Mutating a nanobody against the GAF domain of LytS

The target was the GAF domain of the sensor protein LytS from Bacillus subtilis. The site on it was mostly helical, with nonpolar side chains lying alongside polar and charged ones.

Target sequence: LNENSCKSVAAIIHKLTGTDAVSLTDKEKILAHVGAGMDHHIPSKSLITGLSKKVIKTGHIMKAISQEEIECTHAECPLHAAIVLPLTSNGNTIGTLKMYFKSPAGLSQVEEELAEGLAMLFSTQL

Starting nanobody sequence: QVQLVESGGGVVQPGRSLRLSCAASGFTSNTLGMGWYRQAPGKQRELVARIIVPLDHINYADSVKGRFTISRDNSKNTMYLQMNSLKPEDTAVYYCAALTFLPGLPYEEHWGQGTQVTVSS

A model of the two together, with the target as the first chain:
Amino acid sequence: LNENSCKSVAAIIHKLTGTDAVSLTDKEKILAHVGAGMDHHIPSKSLITGLSKKVIKTGHIMKAISQEEIECTHAECPLHAAIVLPLTSNGNTIGTLKMYFKSPAGLSQVEEELAEGLAMLFSTQL
Amino acid sequence: QVQLVESGGGVVQPGRSLRLSCAASGFTSNTLGMGWYRQAPGKQRELVARIIVPLDHINYADSVKGRFTISRDNSKNTMYLQMNSLKPEDTAVYYCAALTFLPGLPYEEHWGQGTQVTVSS
Repeated sequence: LNENSCKSVAAIIHKLTGTDAVSLTDKEKILAHVGAGMDHHIPSKSLITGLSKKVIKTGHIMKAISQEEIECTHAECPLHAAIVLPLTSNGNTIGTLKMYFKSPAGLSQVEEELAEGLAMLFSTQL
Repeated sequence: QVQLVESGGGVVQPGRSLRLSCAASGFTSNTLGMGWYRQAPGKQRELVARIIVPLDHINYADSVKGRFTISRDNSKNTMYLQMNSLKPEDTAVYYCAALTFLPGLPYEEHWGQGTQVTVSS
């Protein structure tokens, strides 16, 4: 995974889905963030959240419906819901794809099947 | 070069139907998305319907769900928007759009010039 490829893929997914923000991470830190919250989701500096760590450990999709579940420490973060997916290479989870929304209602716009399809589609390009 | 040409707009009474066409040329196998957007006077452009091409996944704006249907005819490189039960609120310029991607290059957006749809008594 590298920042240039992650930035490109995050931008594409953000444009294709119309979500409020998209992040790609490795197992330690954010590699790209596009959309709302760019002022505090900083590539190469911001560490992954506990939610992302759980997804990496389990290999399972997880959803968050509140700022507390997202575990963003920025008090005025506009992102209040997310769907987080493992990125897998050769059977190993190497990072996460995160799609964010300003409200939990936005989660209905991205079904788990769509999210999995996007993760698989772009995993070969990362 | 990708070129998109819309047709099928017009003036119709409420409750009637229109079918918009978007003829595409210069498309490559790397098309990621295609869709319809609309812009009413004094409003921002909004999504109407979109296909994520490699996944064959379709998304509709809530205001048009159940009334509009997006479809493609790959043999003609043409996308359609079937608009049923039209309302005055559907009055807008409708734009066809495509999102393309080549590995190693930034994604590109392509837009048609638009076709006017007017729904009035």

Every structure and every effect on binding described here was predicted by computer, not measured. Numbering runs sequentially along each chain and follows no antibody scheme.

The starting nanobody used all three of its binding loops. CDR1 lay against target I12 and L16, CDR2 against target L16, L114, G117, L118 and L121, and CDR3 against target A11, I12, K15 and L16. Each trial mutated the best design so far and was compared with it, and mutations were carried forward only where stated.

Trial 1 made E109->W in CDR3, where the glutamate had formed a salt bridge with target K15. The modelled interface deteriorated sharply. The nanobody could no longer be placed with confidence, so there were no new contacts to read. Losing the charge pair, adding a bulky ring, or both may have been responsible.

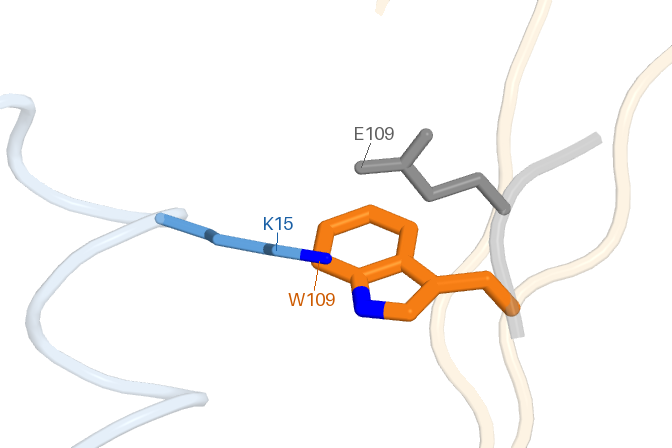
E109->W beside target K15, with the old side chain in gray, the new one in orange and the target in blue. Here and below, any dashes link polar atoms that lie close in one sampled model; the text goes by what most predictions agree on, which may be fewer bonds.

Trial 2 combined L32->D and G33->W in CDR1. The leucine had rested on target I12 and L16, while the glycine had only grazed L16. The prediction was about level. The aspartate found no steady partner, but the tryptophan lay against target L16, so one nonpolar contact may have made up for another.

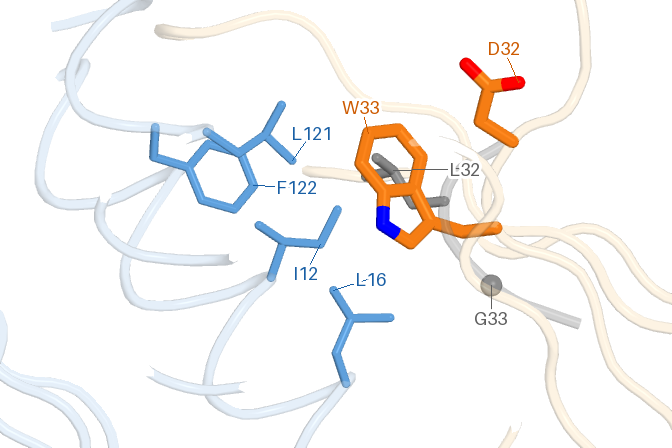
L32->D and G33->W with target I12, L16, L121 and F122.

Trial 3 made F101->Y in CDR3, adding a hydroxyl to a ring that had touched target I12. The design came out roughly even in the prediction. The tyrosine kept that contact and also reached target S8, suggesting that the hydroxyl had room but little to contribute.

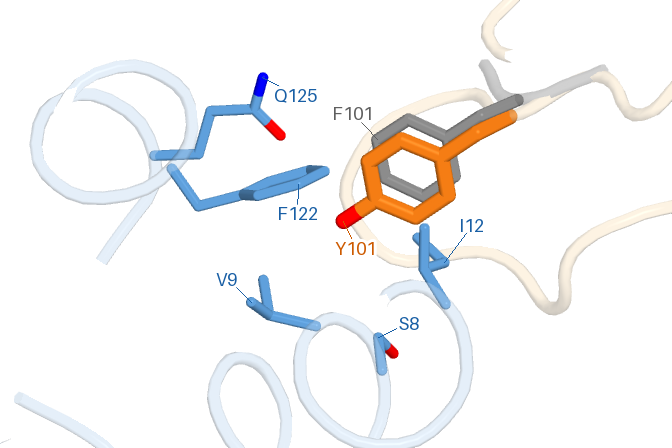
F101->Y with target S8, V9, I12, F122 and Q125.

Trial 4 paired L32->W in CDR1 with H57->Y in CDR2. The leucine had touched target I12 and L16, and the histidine target L114. The modelled interface improved, and both mutations were kept. W32 reached a different patch, target L121, F122 and Q125, while Y57 stayed on L114 and hydrogen-bonded to target E111. A broad indole ring plausibly suited the leucine and phenylalanine there, although the gain could not be assigned to either mutation alone.

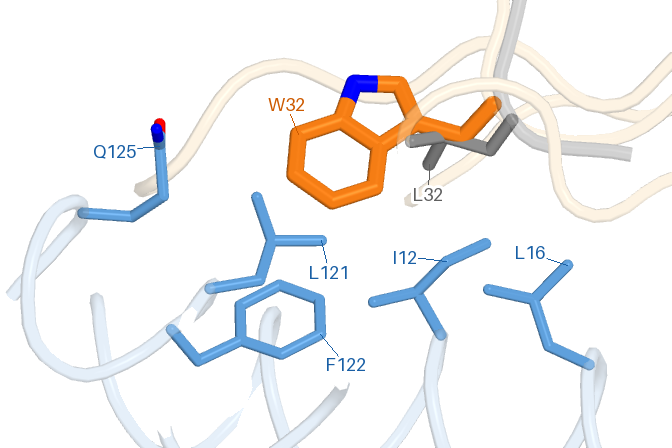
L32->W with target I12, L16, L121, F122 and Q125.

Trial 5 made R50->I in CDR2 and P106->G in CDR3. The arginine had lain against target L16 and hydrogen-bonded to its backbone, whereas the proline had no steady contact. This pair came out ahead in the prediction and was carried forward. I50 still touched L16, G106 brushed target S8, and the binder's framework residue Y37 now met target K15 and hydrogen-bonded to its backbone. A compact nonpolar residue may have let the framework settle closer, or glycine may have relaxed the loop.

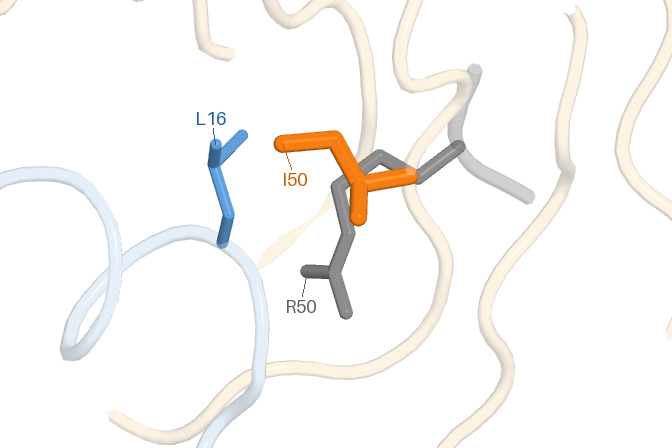
R50->I beside target L16.

Trial 6 made L99->W in CDR3, at a leucine lying against target K15 and L16. The design fell far behind in the prediction. Tryptophan touched the same residues, but binder Y37 lost both its packing and its hydrogen bond with K15. The larger ring probably crowded this part of the interface.

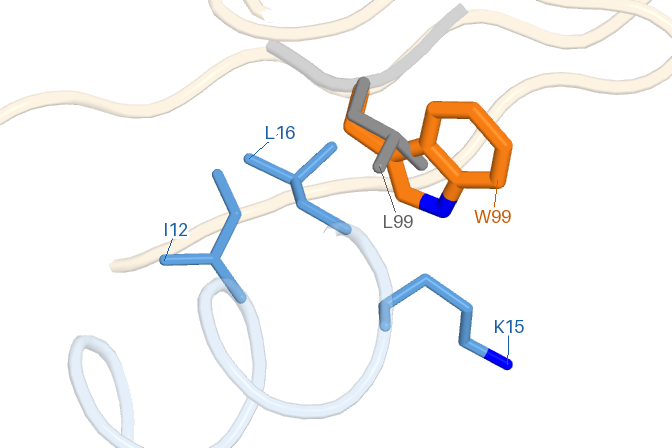
L99->W with target I12, K15 and L16.

Trial 7 introduced L55->I and Y57->R in CDR2. The leucine had covered target G117, L118 and L121, and the tyrosine target E113 and L114. Little changed in the predicted outcome. Isoleucine kept the leucine's partners, while arginine formed a salt bridge with E113 and left L114. The new charge pair may have merely repaid the lost packing.

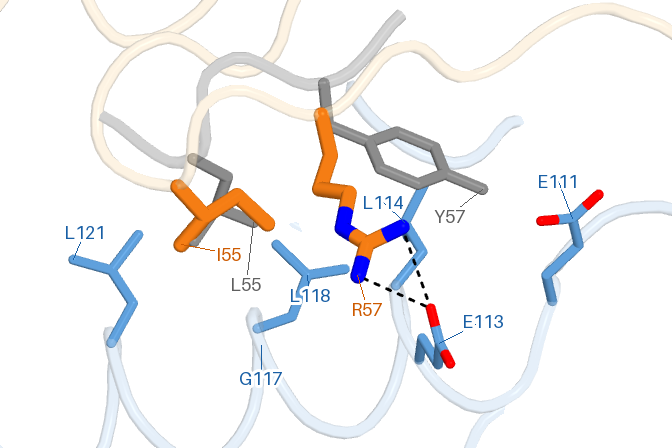
L55->I and Y57->R with target E111, E113, L114, G117, L118 and L121.

Trial 8 combined W32->L with L55->F. The tryptophan had touched target L121, F122 and Q125, and the leucine target G117, L118 and L121. The modelled interface deteriorated. L32 met target I12 and F122, F55 added target L114, and binder P54 came away from L121. Reduced coverage by CDR1 and extra bulk in CDR2 were both plausible causes.

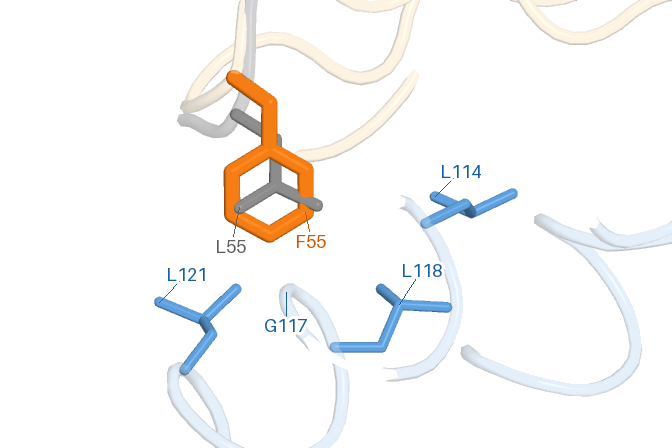
L55->F with target L114, G117, L118 and L121.

Trial 9 made F101->W and Y107->T in CDR3. By then the phenylalanine touched target V9, I12, F122 and Q125, and the tyrosine target A11 and I12. The design came out neither ahead nor behind in the prediction. W101 kept the old ring's contacts and hydrogen-bonded to target S8, while T107 lay against S8 and I12. Either both mutations were tolerated or their effects cancelled.

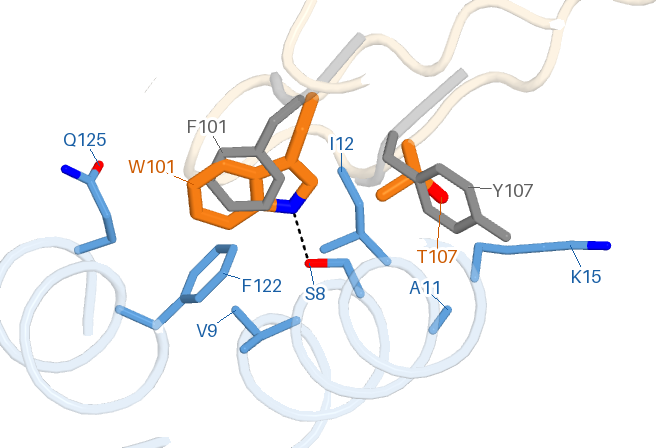
F101->W and Y107->T with target S8, V9, A11, I12, K15, F122 and Q125.

Trial 10 made T100->V at a CDR3 position with no steady target contact. The modelled interface improved slightly, and the valine was kept. It replaced a hydroxyl with a methyl group but found no steady partner either, so the contacts did not explain the gain.

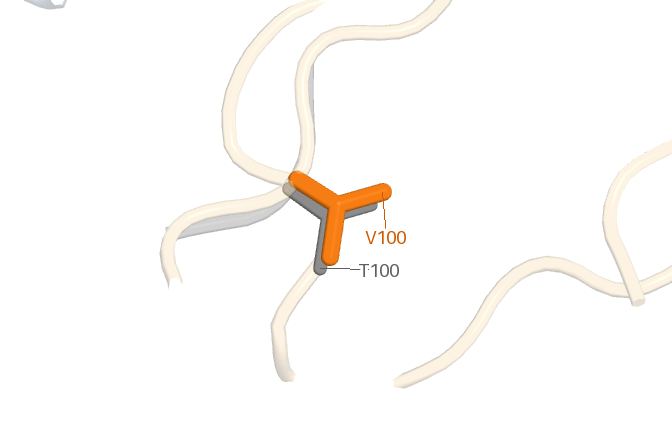
T100->V, with no target residue near enough to be drawn.

Trial 11 made F101->I, replacing a ring that now touched target S8, V9, I12, F122 and Q125. The prediction stayed about level. Isoleucine retained only I12, but binder L105 reached Q125 and binder L99 reached I12. Neighbouring residues may have taken over some of the ring's work.

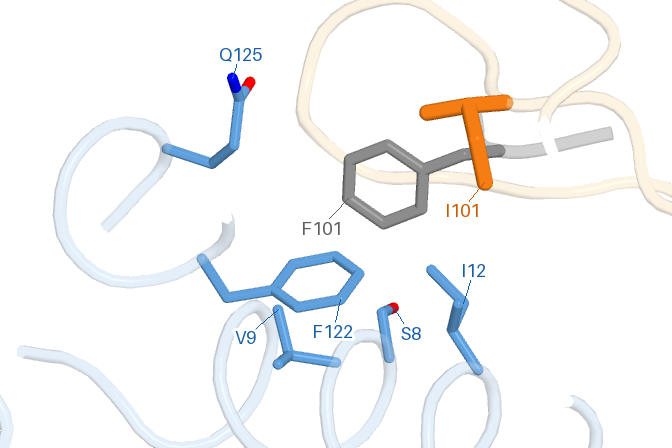
F101->I with target S8, V9, I12, F122 and Q125.

Trial 12 paired L55->V with F101->L. The leucine had covered target G117, L118 and L121, and the phenylalanine target S8, V9, I12, F122 and Q125. In the prediction, this roughly tied with the best design so far. V55 lost L118, L101 kept S8, I12 and F122, and binder W32 and L99 both gained I12. A tie from a pair of mutations could have concealed opposing effects.

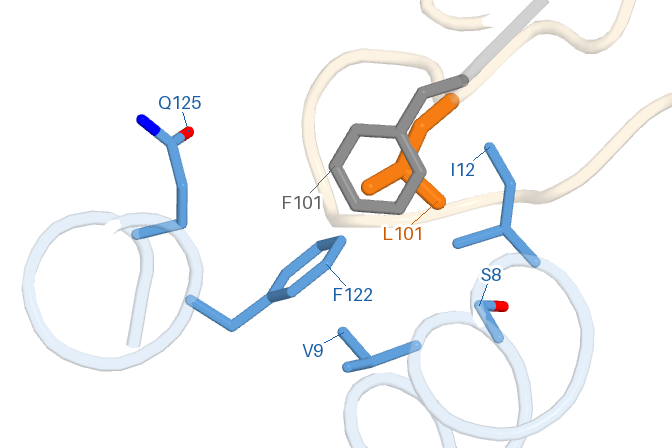
F101->L with target S8, V9, I12, F122 and Q125.

Trial 13 made L99->E and G106->N in CDR3. The leucine had rested on target K15 and L16, and the glycine's backbone had hydrogen-bonded to target S8. A large deterioration of the modelled interface followed. N106 still bonded to S8, but E99 scarcely reached K15 or L16, despite carrying a charge opposite to the lysine's. Lost nonpolar packing was a likely cause, though removing the flexible glycine may also have mattered.

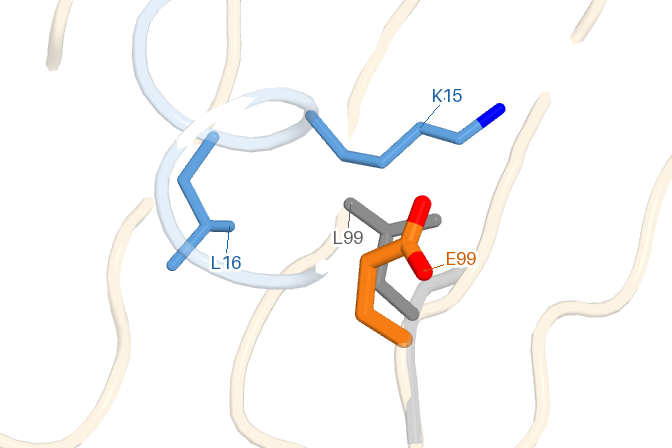
L99->E with target K15 and L16.

Trial 14 combined G33->K with F101->L. The glycine had just grazed target L16, and the phenylalanine had spanned target S8, V9, I12, F122 and Q125. The design came out behind in the prediction. K33 touched L16 and hydrogen-bonded to the backbone of target K15, L101 kept only I12, and the nanobody shifted on the target. Binder Y37 lost its hold on K15, so the new lysine may have displaced an existing interaction.

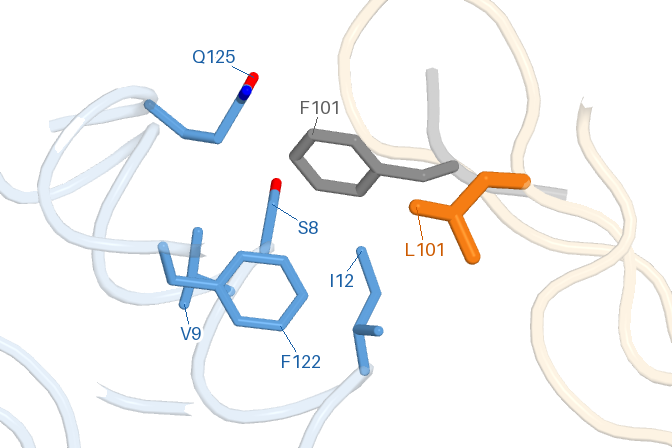
F101->L among target S8, V9, I12, F122 and Q125.

Trial 15 made P54->W in CDR2, where proline had touched target L121. The modelled interface was about as good as before. The much larger tryptophan still touched only L121, which suggested that most of its added surface went unused.

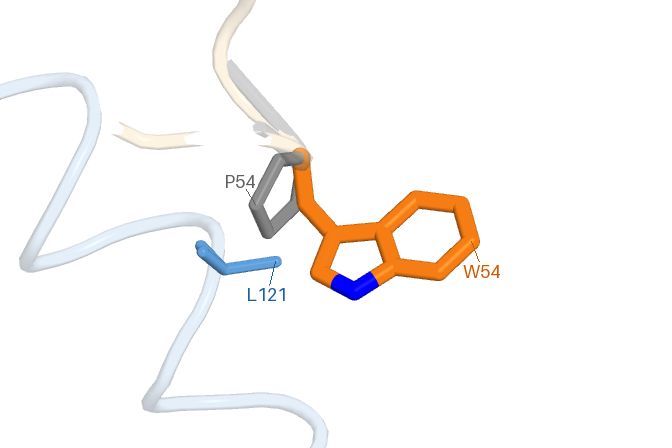
P54->W beside target L121.

Trial 16 made I50->R and L55->F in CDR2. The isoleucine had lain on target L16, and the leucine on target G117, L118 and L121. This design came out slightly behind in the prediction. R50 regained its bond to the L16 backbone and F55 added target L114, but binder Y37 left target K15. That fitted the idea that arginine at position 50 kept Y37 away, although the effect of the phenylalanine could not be separated.

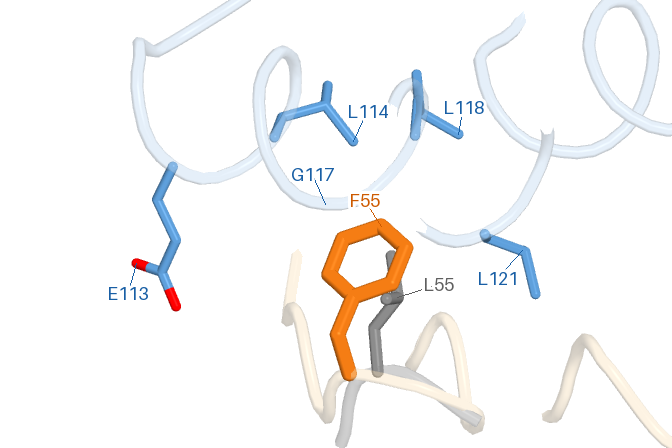
L55->F with target E113, L114, G117, L118 and L121.

Trial 17 made F101->L alone, replacing the ring that touched target S8, V9, I12, F122 and Q125. The modelled interface improved, and the mutation was kept. Leucine touched only S8 and F122, while binder W32 and L99 gained I12 and binder Y107 gained S8. Its shape may have let these neighbours settle in a way that isoleucine, which branches nearer the backbone, did not. Trials 12 and 14 had made the same mutation in the same parent, so L55->V had apparently cancelled its benefit and G33->K had outweighed it.

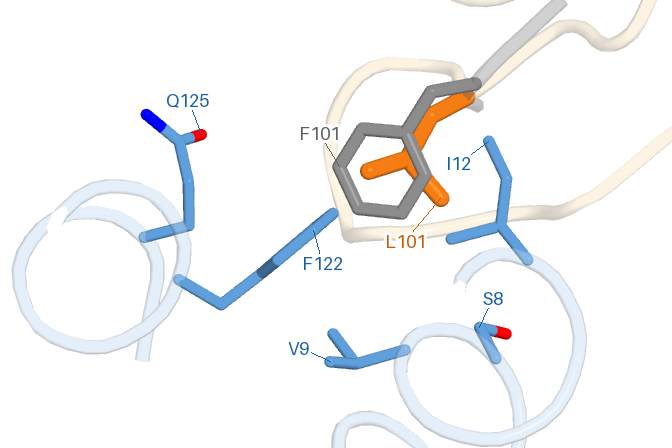
F101->L with target S8, V9, I12, F122 and Q125 nearby.

Trial 18 made L55->Y at the leucine covering target G117, L118 and L121. The design came out behind in the prediction. Tyrosine hydrogen-bonded to the backbone of target L114 and kept G117 and L121, but it lost L118, as valine had. The new bond probably did not compensate for a poorer fit against the helix.

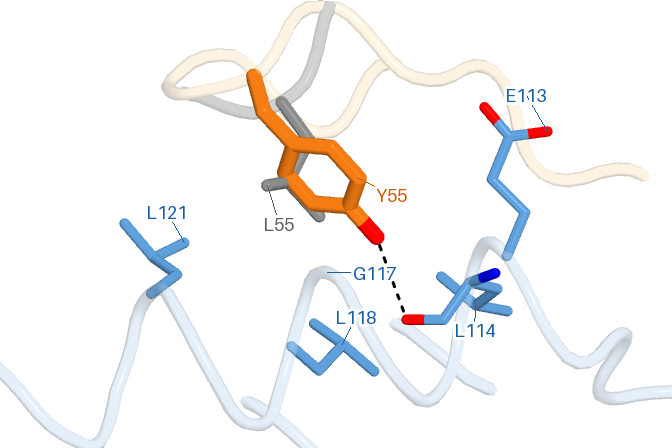
L55->Y with target E113, L114, G117, L118 and L121.

The best design overall came from trial 17 and carried L32->W, R50->I, H57->Y, T100->V, F101->L and P106->G. It came out far ahead of the starting nanobody in the prediction, and its interface was modelled with confidence.

Final nanobody sequence: QVQLVESGGGVVQPGRSLRLSCAASGFTSNTWGMGWYRQAPGKQRELVAIIIVPLDYINYADSVKGRFTISRDNSKNTMYLQMNSLKPEDTAVYYCAALVLLPGLGYEEHWGQGTQVTVSS

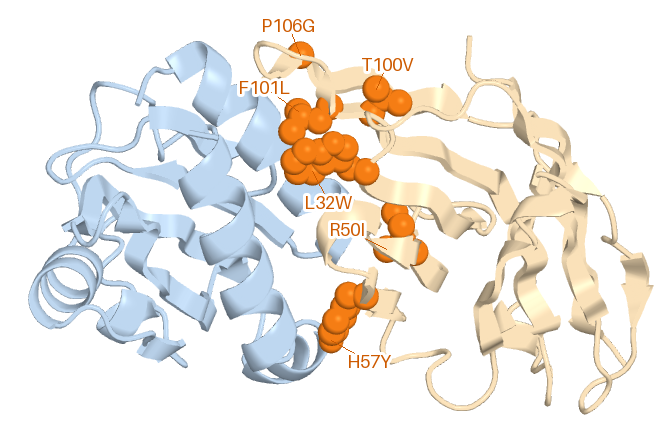
The whole final complex, with the target in pale blue, the binder in pale orange and the side chains that differ from the start as orange spheres.

Taken together, the predictions favored well-fitted nonpolar side chains over target I12, L16, L118, L121 and F122. On the binder, that meant a broad tryptophan at 32 and a compact isoleucine at 50, each tested only alongside another mutation, and leucines at 55, 99 and 101. Position 101 accepted several aromatic and aliphatic residues but did best with leucine. Around this core, the favored design placed binder Y57 on target E113 and L114, and held target K15 through a salt bridge from binder E109 and a hydrogen bond from binder Y37 to its backbone. The binder's framework residues Y60, D62 and K65 added hydrogen bonds around target S108 and Q109, though their importance went untested.

The predictions went most strongly against tryptophan at binder position 99 or 109, and against glutamate at 99 paired with asparagine at 106. They also disfavored lysine at 33 and tyrosine or valine at 55. Extra bulk or a new hydrogen bond was no reliable gain against this target, and the favored side chains tended to be those that covered its nonpolar surface while leaving their neighbours room to reach it.